The target is a DUF427 domain-containing protein from Pseudomonadota.

Target sequence: MIGVPTNASISLPPMNGDFEPGYQKEEIMTSKIVKIPGPDHPISIKASPSRIVITLGGHVIADTRKALTLQEANYPAVQYVPREDVDMALLQRTEHATYCPYKGDCSYYSIPAGGERSINAVWSYEAPYAAVDAIRNHLAFYPDRVDAIEERQV

Starting minibinder sequence: GNHLSKELKELVKEFEEELEELMKKGPHPILQEIQYYIEQFEERVKKEKFDQEMLDILEMIVEKLKKVRADDPELEKLYSIVERMREALQ

Folding the sequences together gives this model.
């Protein structure tokens, strides 16, 4: 009885340059690809100058002066609202999840007052990658799944 | 081989162009995940790794596309391109 499988002694491959040459196929199949924003895919995050108010069915879902505007590539800007400025009692966490190689795993909430229209209307990167760490503890909203996302002058 | 690689590269380009147009219309985290999968498909095309994993990726893309709005005409183009990719891999 000699060799014990060494699973416990082999760390999973995050990172420390442990990749071996020619290992791409297995690596792609067993681990998520992570990308860093750059000239080919820029991401910027800046404080929004506006008060952001989000409404659905007469409810104020979110009201903040501290939103972050995320601009990614040539896509429309997204307002990320601090969780503390969202009425979380109006939201319900769901089992839906997606992945972005630049931002990480994405979690979702529905807004029950909106019925089917508002299923998975809200998303959050709860453990964002370093390049977008600023959106940690922020929520974003699908514009067509709420009544309004207003940008008010302050 | 070479013919299949060329055909699949052209189909990937078509898919990415249509997906980019959809992503310009609004914030769509599900479309960003679809973009991630088509890029994994493209990497296998570039390495000429034509295997079951490519078909599995295409099935995942279709499953994710079903979670986008079904009435959007641009989605029909994406479905069509995926079917052509699947047929090419037959």

All structures and binding changes described here are computed predictions, not measurements.

## Candidate 1: Q32N

Binder Gln32, in helix 2, hydrogen-bonds to target Glu72 and Lys103 and rests against Cys100. Is Q32N predicted to weaken or strengthen the association?

Result: Weakens it greatly, so the starting design remains the reference, the best so far. No reliable binding arrangement emerges. Asparagine is one carbon shorter, so its amide probably cannot reach the same partners.

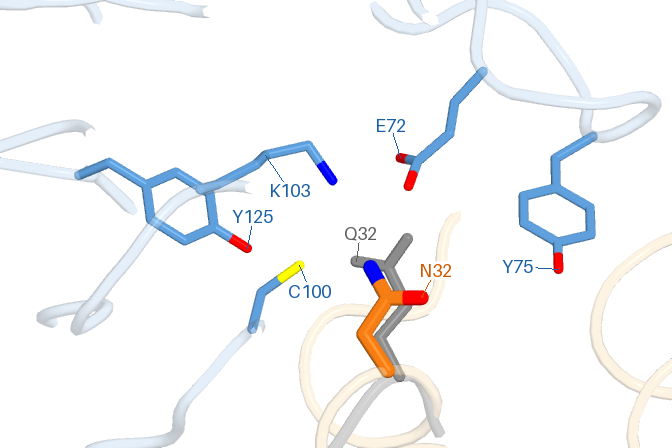
Q32N laid onto the reference pose, with the old side chain gray, the new one orange, and target residues including Glu72 and Lys103 blue. Each close-up shows one of several predicted models, with close polar atoms joined by dashes; the text counts only contacts that most of the models share.

## Candidate 2: M23R and P27A

Binder Met23, in helix 1, touches target Tyr75, while loop residue Pro27 meets target Trp123 and Pro143. Do M23R and P27A strengthen the predicted hold?

Result: No, it gets much weaker. The binder cannot be placed confidently. Losing proline's rigid ring may loosen the loop, but this pair does not isolate either edit.

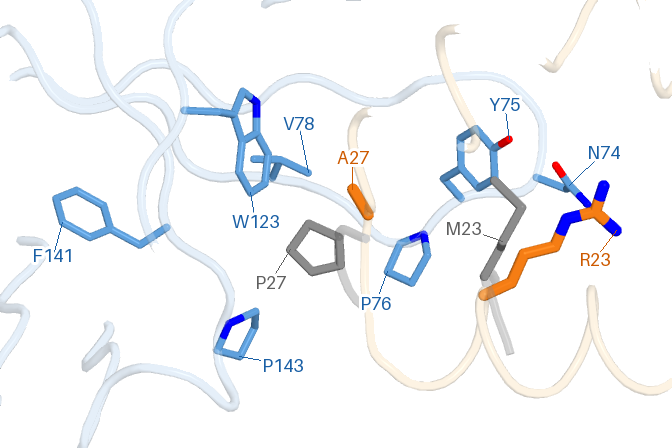
M23R and P27A, with target Tyr75, Trp123 and Pro143.

## Candidate 3: E33Q and Y36R

In binder helix 2, Glu33 touches target Thr98 and hydrogen-bonds to the Tyr99 backbone. Binder Tyr36 bonds to the target Ile33 backbone and lies against Ile33, Tyr99 and Pro101. Do E33Q and Y36R leave modelled binding better or worse?

Result: Far worse. No dependable complex appears, perhaps because two backbone anchors and the aromatic packing are disturbed together.

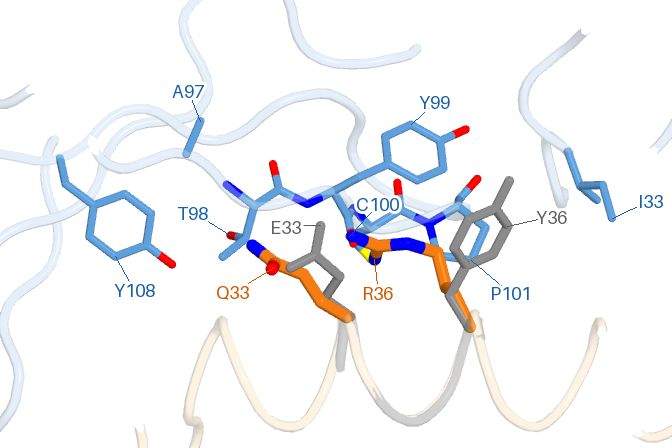
E33Q and Y36R laid onto the reference pose, with target Ile33 and Tyr99.

## Candidate 4: E33R and E39N

Binder Glu33 holds the target Tyr99 backbone, and binder Glu39, further along helix 2, forms a salt bridge with target Lys35. With E33R and E39N, does predicted binding go up, down or stay flat?

Result: Sharply down. The binder's placement becomes uncertain. Reversing one charge and removing another plausibly costs both interactions.

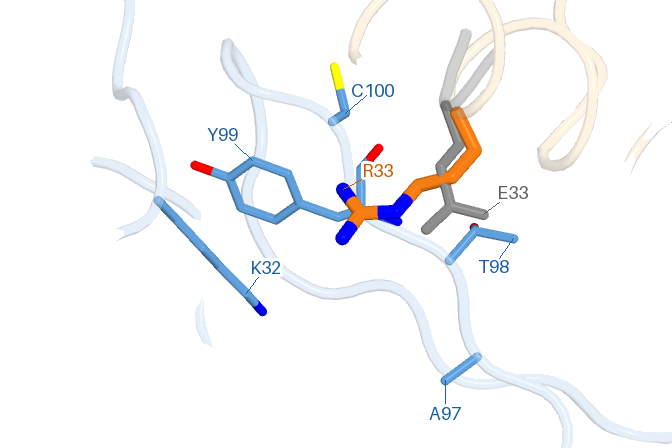
E33R laid onto the reference pose, with target Thr98 and Tyr99.

## Candidate 5: D51G and E53I

Binder Asp51, in a loop, and Glu53, in helix 3, make no lasting target contact. Do D51G and E53I make a weaker or stronger predicted partner?

Result: Stronger, it appears, and both edits enter the reference. Binder Ile53 meets target Ile28 and the binder shifts. Its Met60 also reaches Ile28, its Val68 backbone bonds to target Arg145, and its Arg69 pairs with target Asp144, while its Ile30 leaves target Thr98. New hydrophobic packing may help, though glycine's flexibility could also contribute.

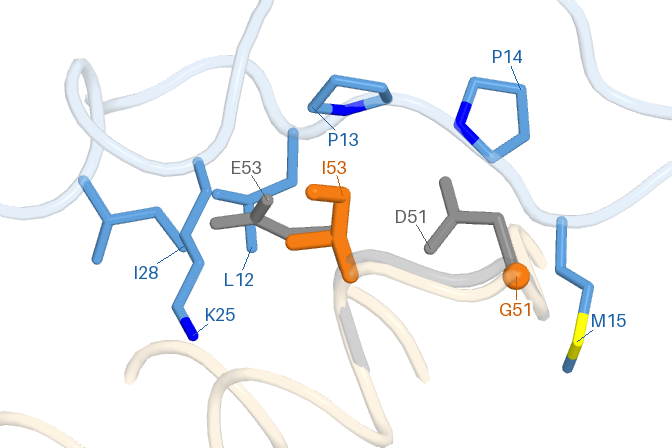
D51G and E53I, with the old binder laid onto the new pose and target Lys25 and Ile28.

## Candidate 6: E20L

Binder Glu20, in helix 1, lies against target Tyr75 and hydrogen-bonds to it. Does E20L weaken or strengthen the computed association?

Result: Weakens it. Leucine only grazes target Asn74 and Tyr75, suggesting that the lost hydrogen bond matters.

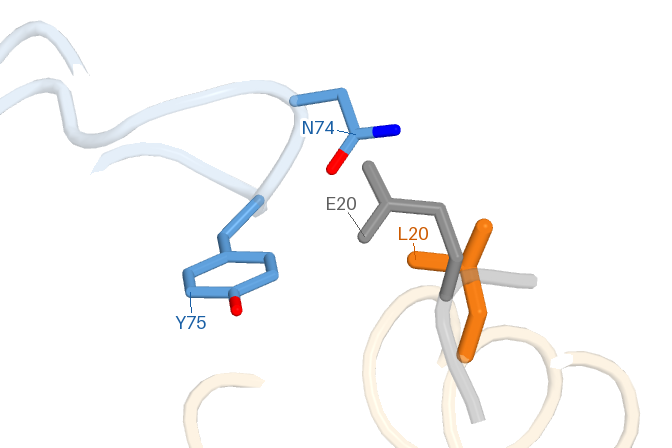
E20L, with target Asn74 and Tyr75.

## Candidate 7: E39Y

Binder Glu39 pairs with the positive charge of target Lys35. Does E39Y strengthen the modelled hold?

Result: No, it gets far weaker. Tyrosine still touches Lys35, and the binder's Val68 loses its backbone bond to target Arg145. Neutral packing seems a poor substitute for the salt bridge.

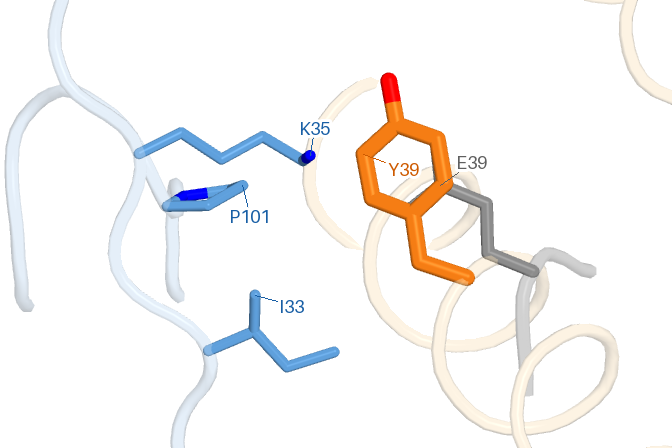
E39Y, with target Ile33, Lys35 and Pro101.

## Candidate 8: D56N

Binder Asp56, in helix 3, sits against target Lys25. Does D56N leave predicted binding better or worse than the reference?

Result: Worse. Asparagine keeps the contact, so the cost may lie in losing a negative charge near the lysine.

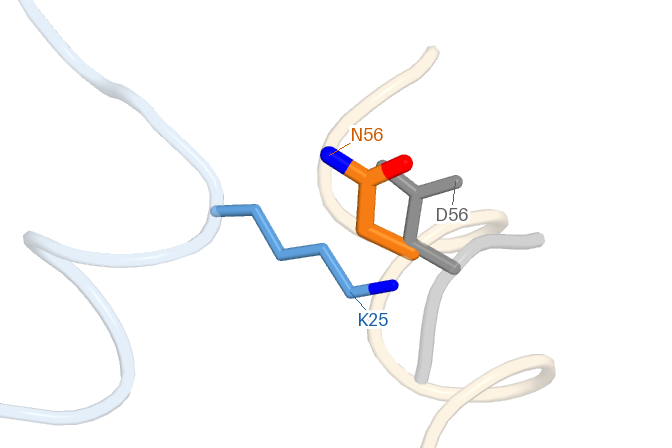
D56N, with target Lys25.

## Candidate 9: P29F

Binder Pro29, at the start of helix 2, nestles against target Trp123 and Tyr142. Up, down or flat: how does P29F affect computed binding?

Result: Far down. No trustworthy placement is found. Phenylalanine is probably too bulky for a spot that suits proline's compact ring.

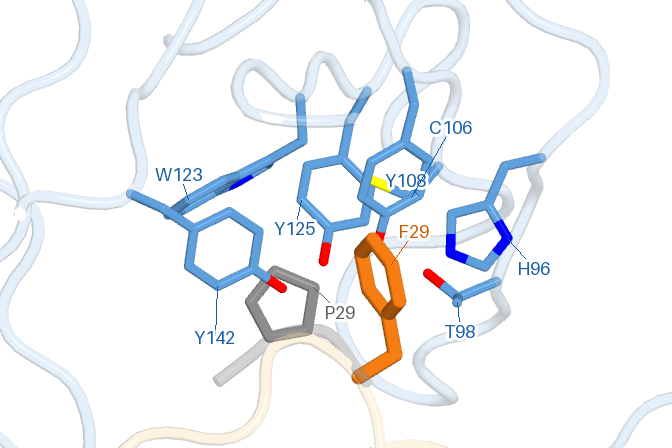
P29F laid onto the reference pose, with target Trp123 and Tyr142.

## Candidate 10: I53L

Binder Ile53 touches target Ile28. Is the I53L variant expected to be a weaker or stronger partner?

Result: Apparently neither, so the reference keeps isoleucine. Leucine meets Ile28 too, suggesting that either hydrophobic shape serves.

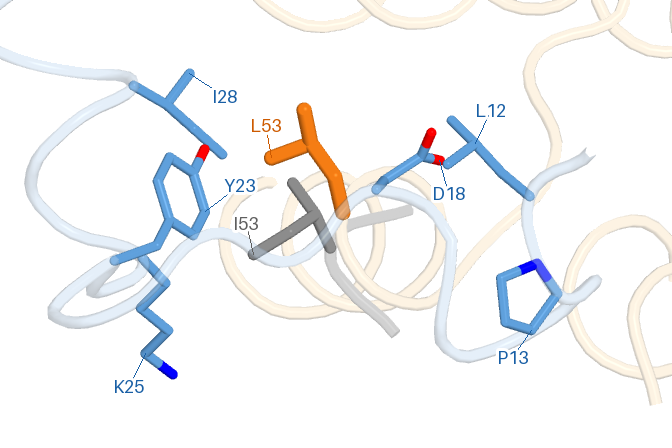
I53L, with target Tyr23, Lys25 and Ile28.

## Candidate 11: H28D

Binder His28, in the loop before helix 2, leans on target Tyr75. Does H28D weaken or strengthen the predicted association?

Result: Strengthens it, and H28D joins the reference. Aspartate touches and hydrogen-bonds to target Tyr142. As the binder shifts, its Pro27 trades target Trp123 and Pro143 for Tyr75 and Pro76, and its Pro29 gains target Cys106. The new bond and reseated loop seem to outweigh the lost salt bridge between binder Arg69 and target Asp144.

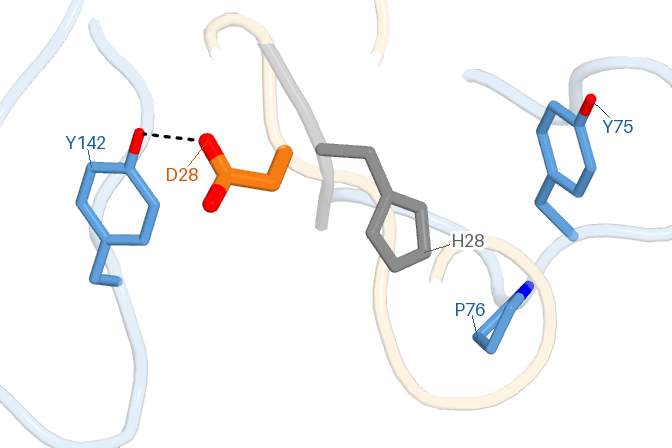
H28D, with target Tyr75, Pro76 and Tyr142.

## Candidate 12: G26M

Binder Gly26, in the same loop, just brushes target Pro76. Does G26M strengthen the computed hold?

Result: No, it gets much weaker. The complex has no convincing arrangement. The loop may need glycine's small size or backbone freedom.

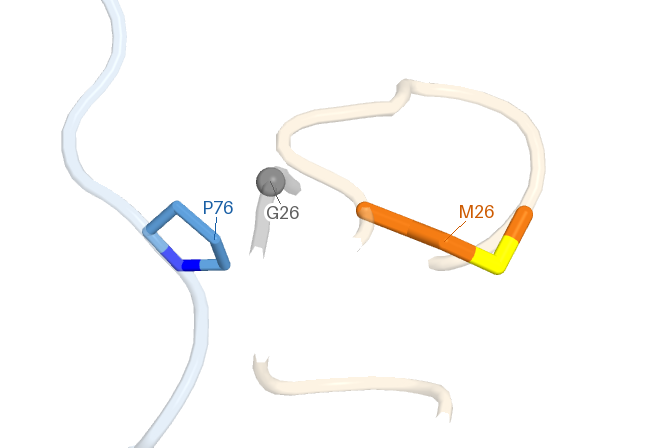
G26M, with target Pro76.

## Candidate 13: K67D

Binder Lys67, in helix 3, contacts target His96. Does K67D leave modelled binding better or worse?

Result: Neither; it looks about equal, and the reference stands. Aspartate keeps the contact. The binder shifts, its Ile53 and Asp56 reaching target Tyr23 and its Glu59 pairing with target Lys25, while its Ile30 leaves His96. These changes may offset one another.

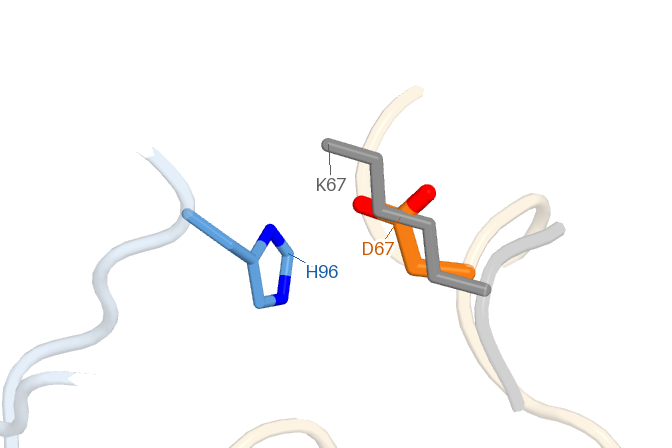
K67D, with target His96.

## Candidate 14: Q40F and G51Y

Binder Gln40, in helix 2, scarcely reaches target Ile33, and binder Gly51 has no regular partner. With Q40F and G51Y, is predicted binding up, down or flat?

Result: Steeply down. Binder Phe40 meets target Ile28 and Ile33, while binder Tyr51 stays unengaged. The shifted binder adds contacts from its Tyr37 to target Met29 and from its Arg44 to target Met15 and Ile33. These gains do not explain the decline.

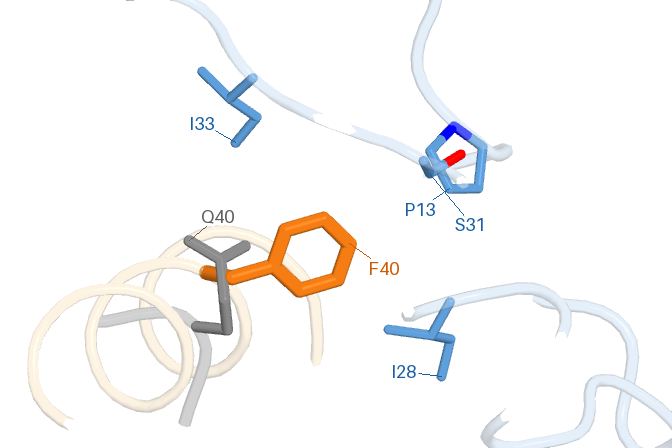
Q40F, with target Ile28 and Ile33.

## Candidate 15: Q32K and Q90L

Binder Gln32 bonds to target Glu72 and Lys103, while the binder's terminal Gln90 has no stable contact. Do Q32K and Q90L make a weaker or stronger modelled partner?

Result: Much weaker, it appears. Binder Lys32 forms a salt bridge with Glu72 and touches target Cys100, and the leucine finds no partner. The binder moves, its Arg69 bonding to the backbone of target Arg117 and Ile119 and its Lys24 leaving target Asn74. One possible cause is that lysine cannot accept a hydrogen bond from Lys103.

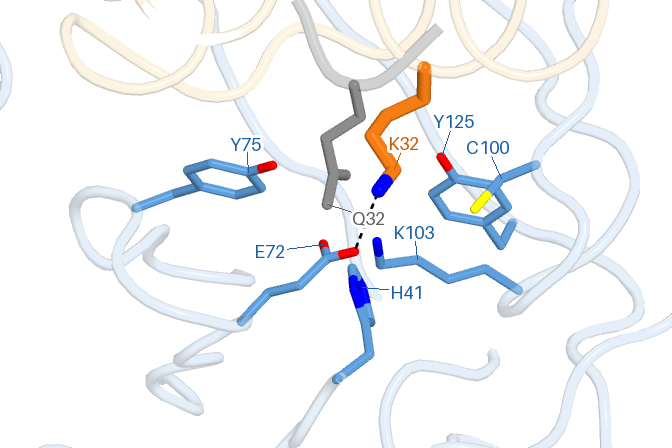
Q32K, with target Glu72, Cys100 and Lys103.

## Candidate 16: I57W and K64T

In binder helix 3, Ile57 has no persistent target contact, and Lys64 hydrogen-bonds to the target Ala97 backbone. Do I57W and K64T weaken or strengthen the predicted association?

Result: Weaken it greatly. The binder's position is unresolved. Threonine may be too short for the bond, or tryptophan too large for its surroundings.

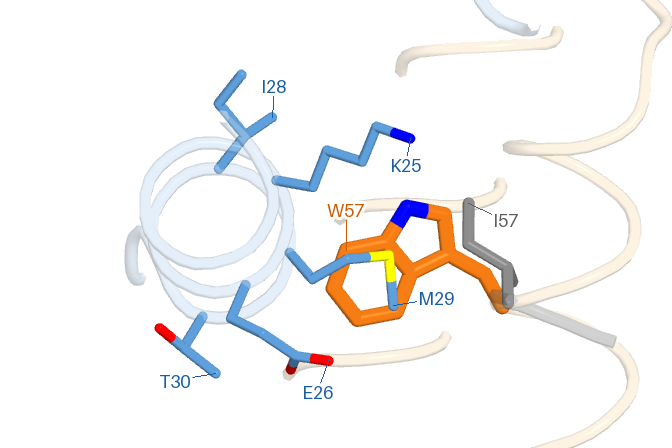
I57W laid onto the reference pose, with target Ile28 and Met29.

## Candidate 17: M23Q and E39K

Binder Met23 rests on target Tyr75, and binder Glu39 pairs with target Lys35. Do M23Q and E39K strengthen the expected hold?

Result: No, it gets weaker. Glutamine keeps the Tyr75 contact and binder Ile53 gains target Tyr23, but binder Lys39 has no steady partner. The broken salt bridge is the likelier cause, consistent with E39Y.

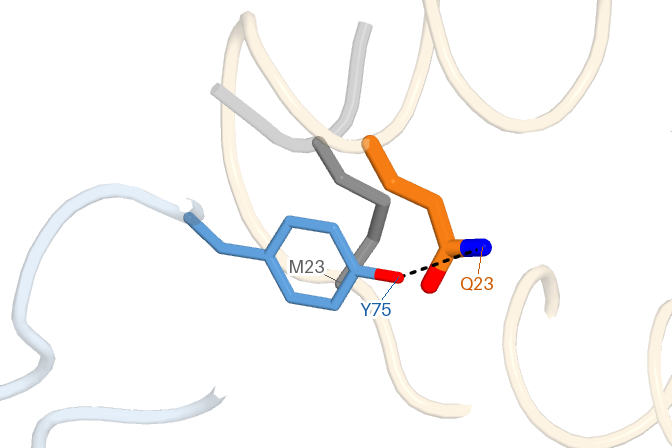
M23Q, with target Tyr75.

## Candidate 18: M23R

Binder Met23, beside target Tyr75, now changes alone. Does M23R leave predicted binding better or worse than the reference?

Result: Neither; it looks about equal, so methionine stays. Arginine touches and hydrogen-bonds to Tyr75. Binder Gln32 gains target Pro101 but loses its Glu72 bond, while binder Lys24 and Pro27 leave target Asn74 and Tyr75, respectively. This tolerance hints that P27A drives the loss in candidate 2, although the reference differs.

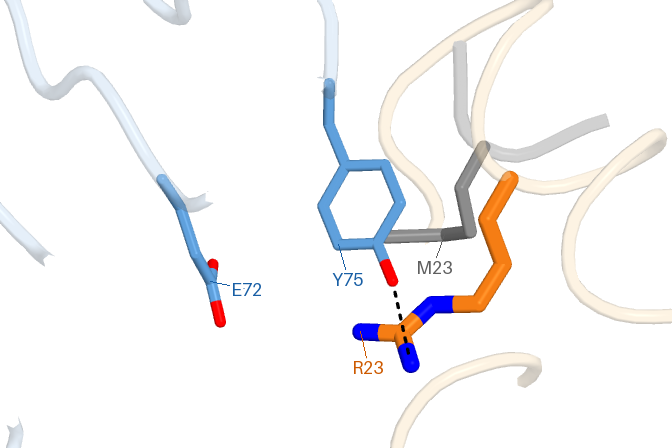
M23R, with target Glu72 and Tyr75.

## What the predictions favor

The best design is candidate 11, which carries H28D, D51G and E53I. It has a confidently modelled interface and is predicted to bind far better than the start.

Final sequence: GNHLSKELKELVKEFEEELEELMKKGPDPILQEIQYYIEQFEERVKKEKFGQIMLDILEMIVEKLKKVRADDPELEKLYSIVERMREALQ

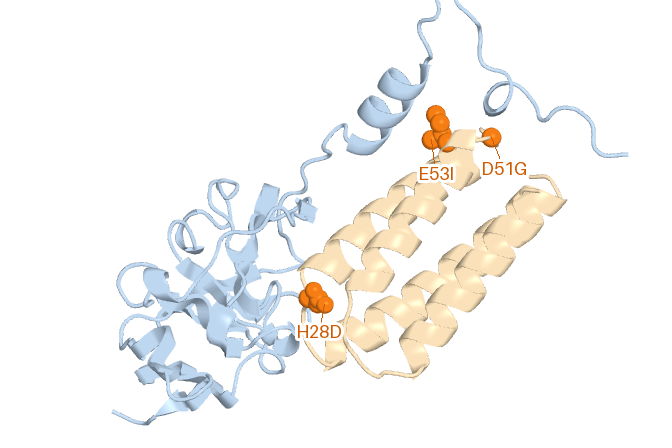
The final complex, with the target pale blue, the binder pale orange and the edited side chains as orange spheres.

In binder helix 2, the predictions favor compact Pro29 against target Trp123 and Tyr142, the Gln32 amide between target Glu72 and Lys103, and negative Glu39 opposite target Lys35. Binder Glu33, Tyr36 and Lys64 bond to the target backbone and look worth keeping, though they change only in paired edits. Acidic hydrogen-bond acceptors suit binder positions 20 and 28, facing target Tyr75 and Tyr142.

Elsewhere in the binder, the predictions favor Gly26, Asp56, probably Pro27, and Gly51 combined with isoleucine or leucine at 53. Position 23 tolerates arginine and position 67 aspartate. They disfavor bulk at 26 or 29, a shorter or probably a positive side chain at 32, and removing the acid at 20, 39 or 56.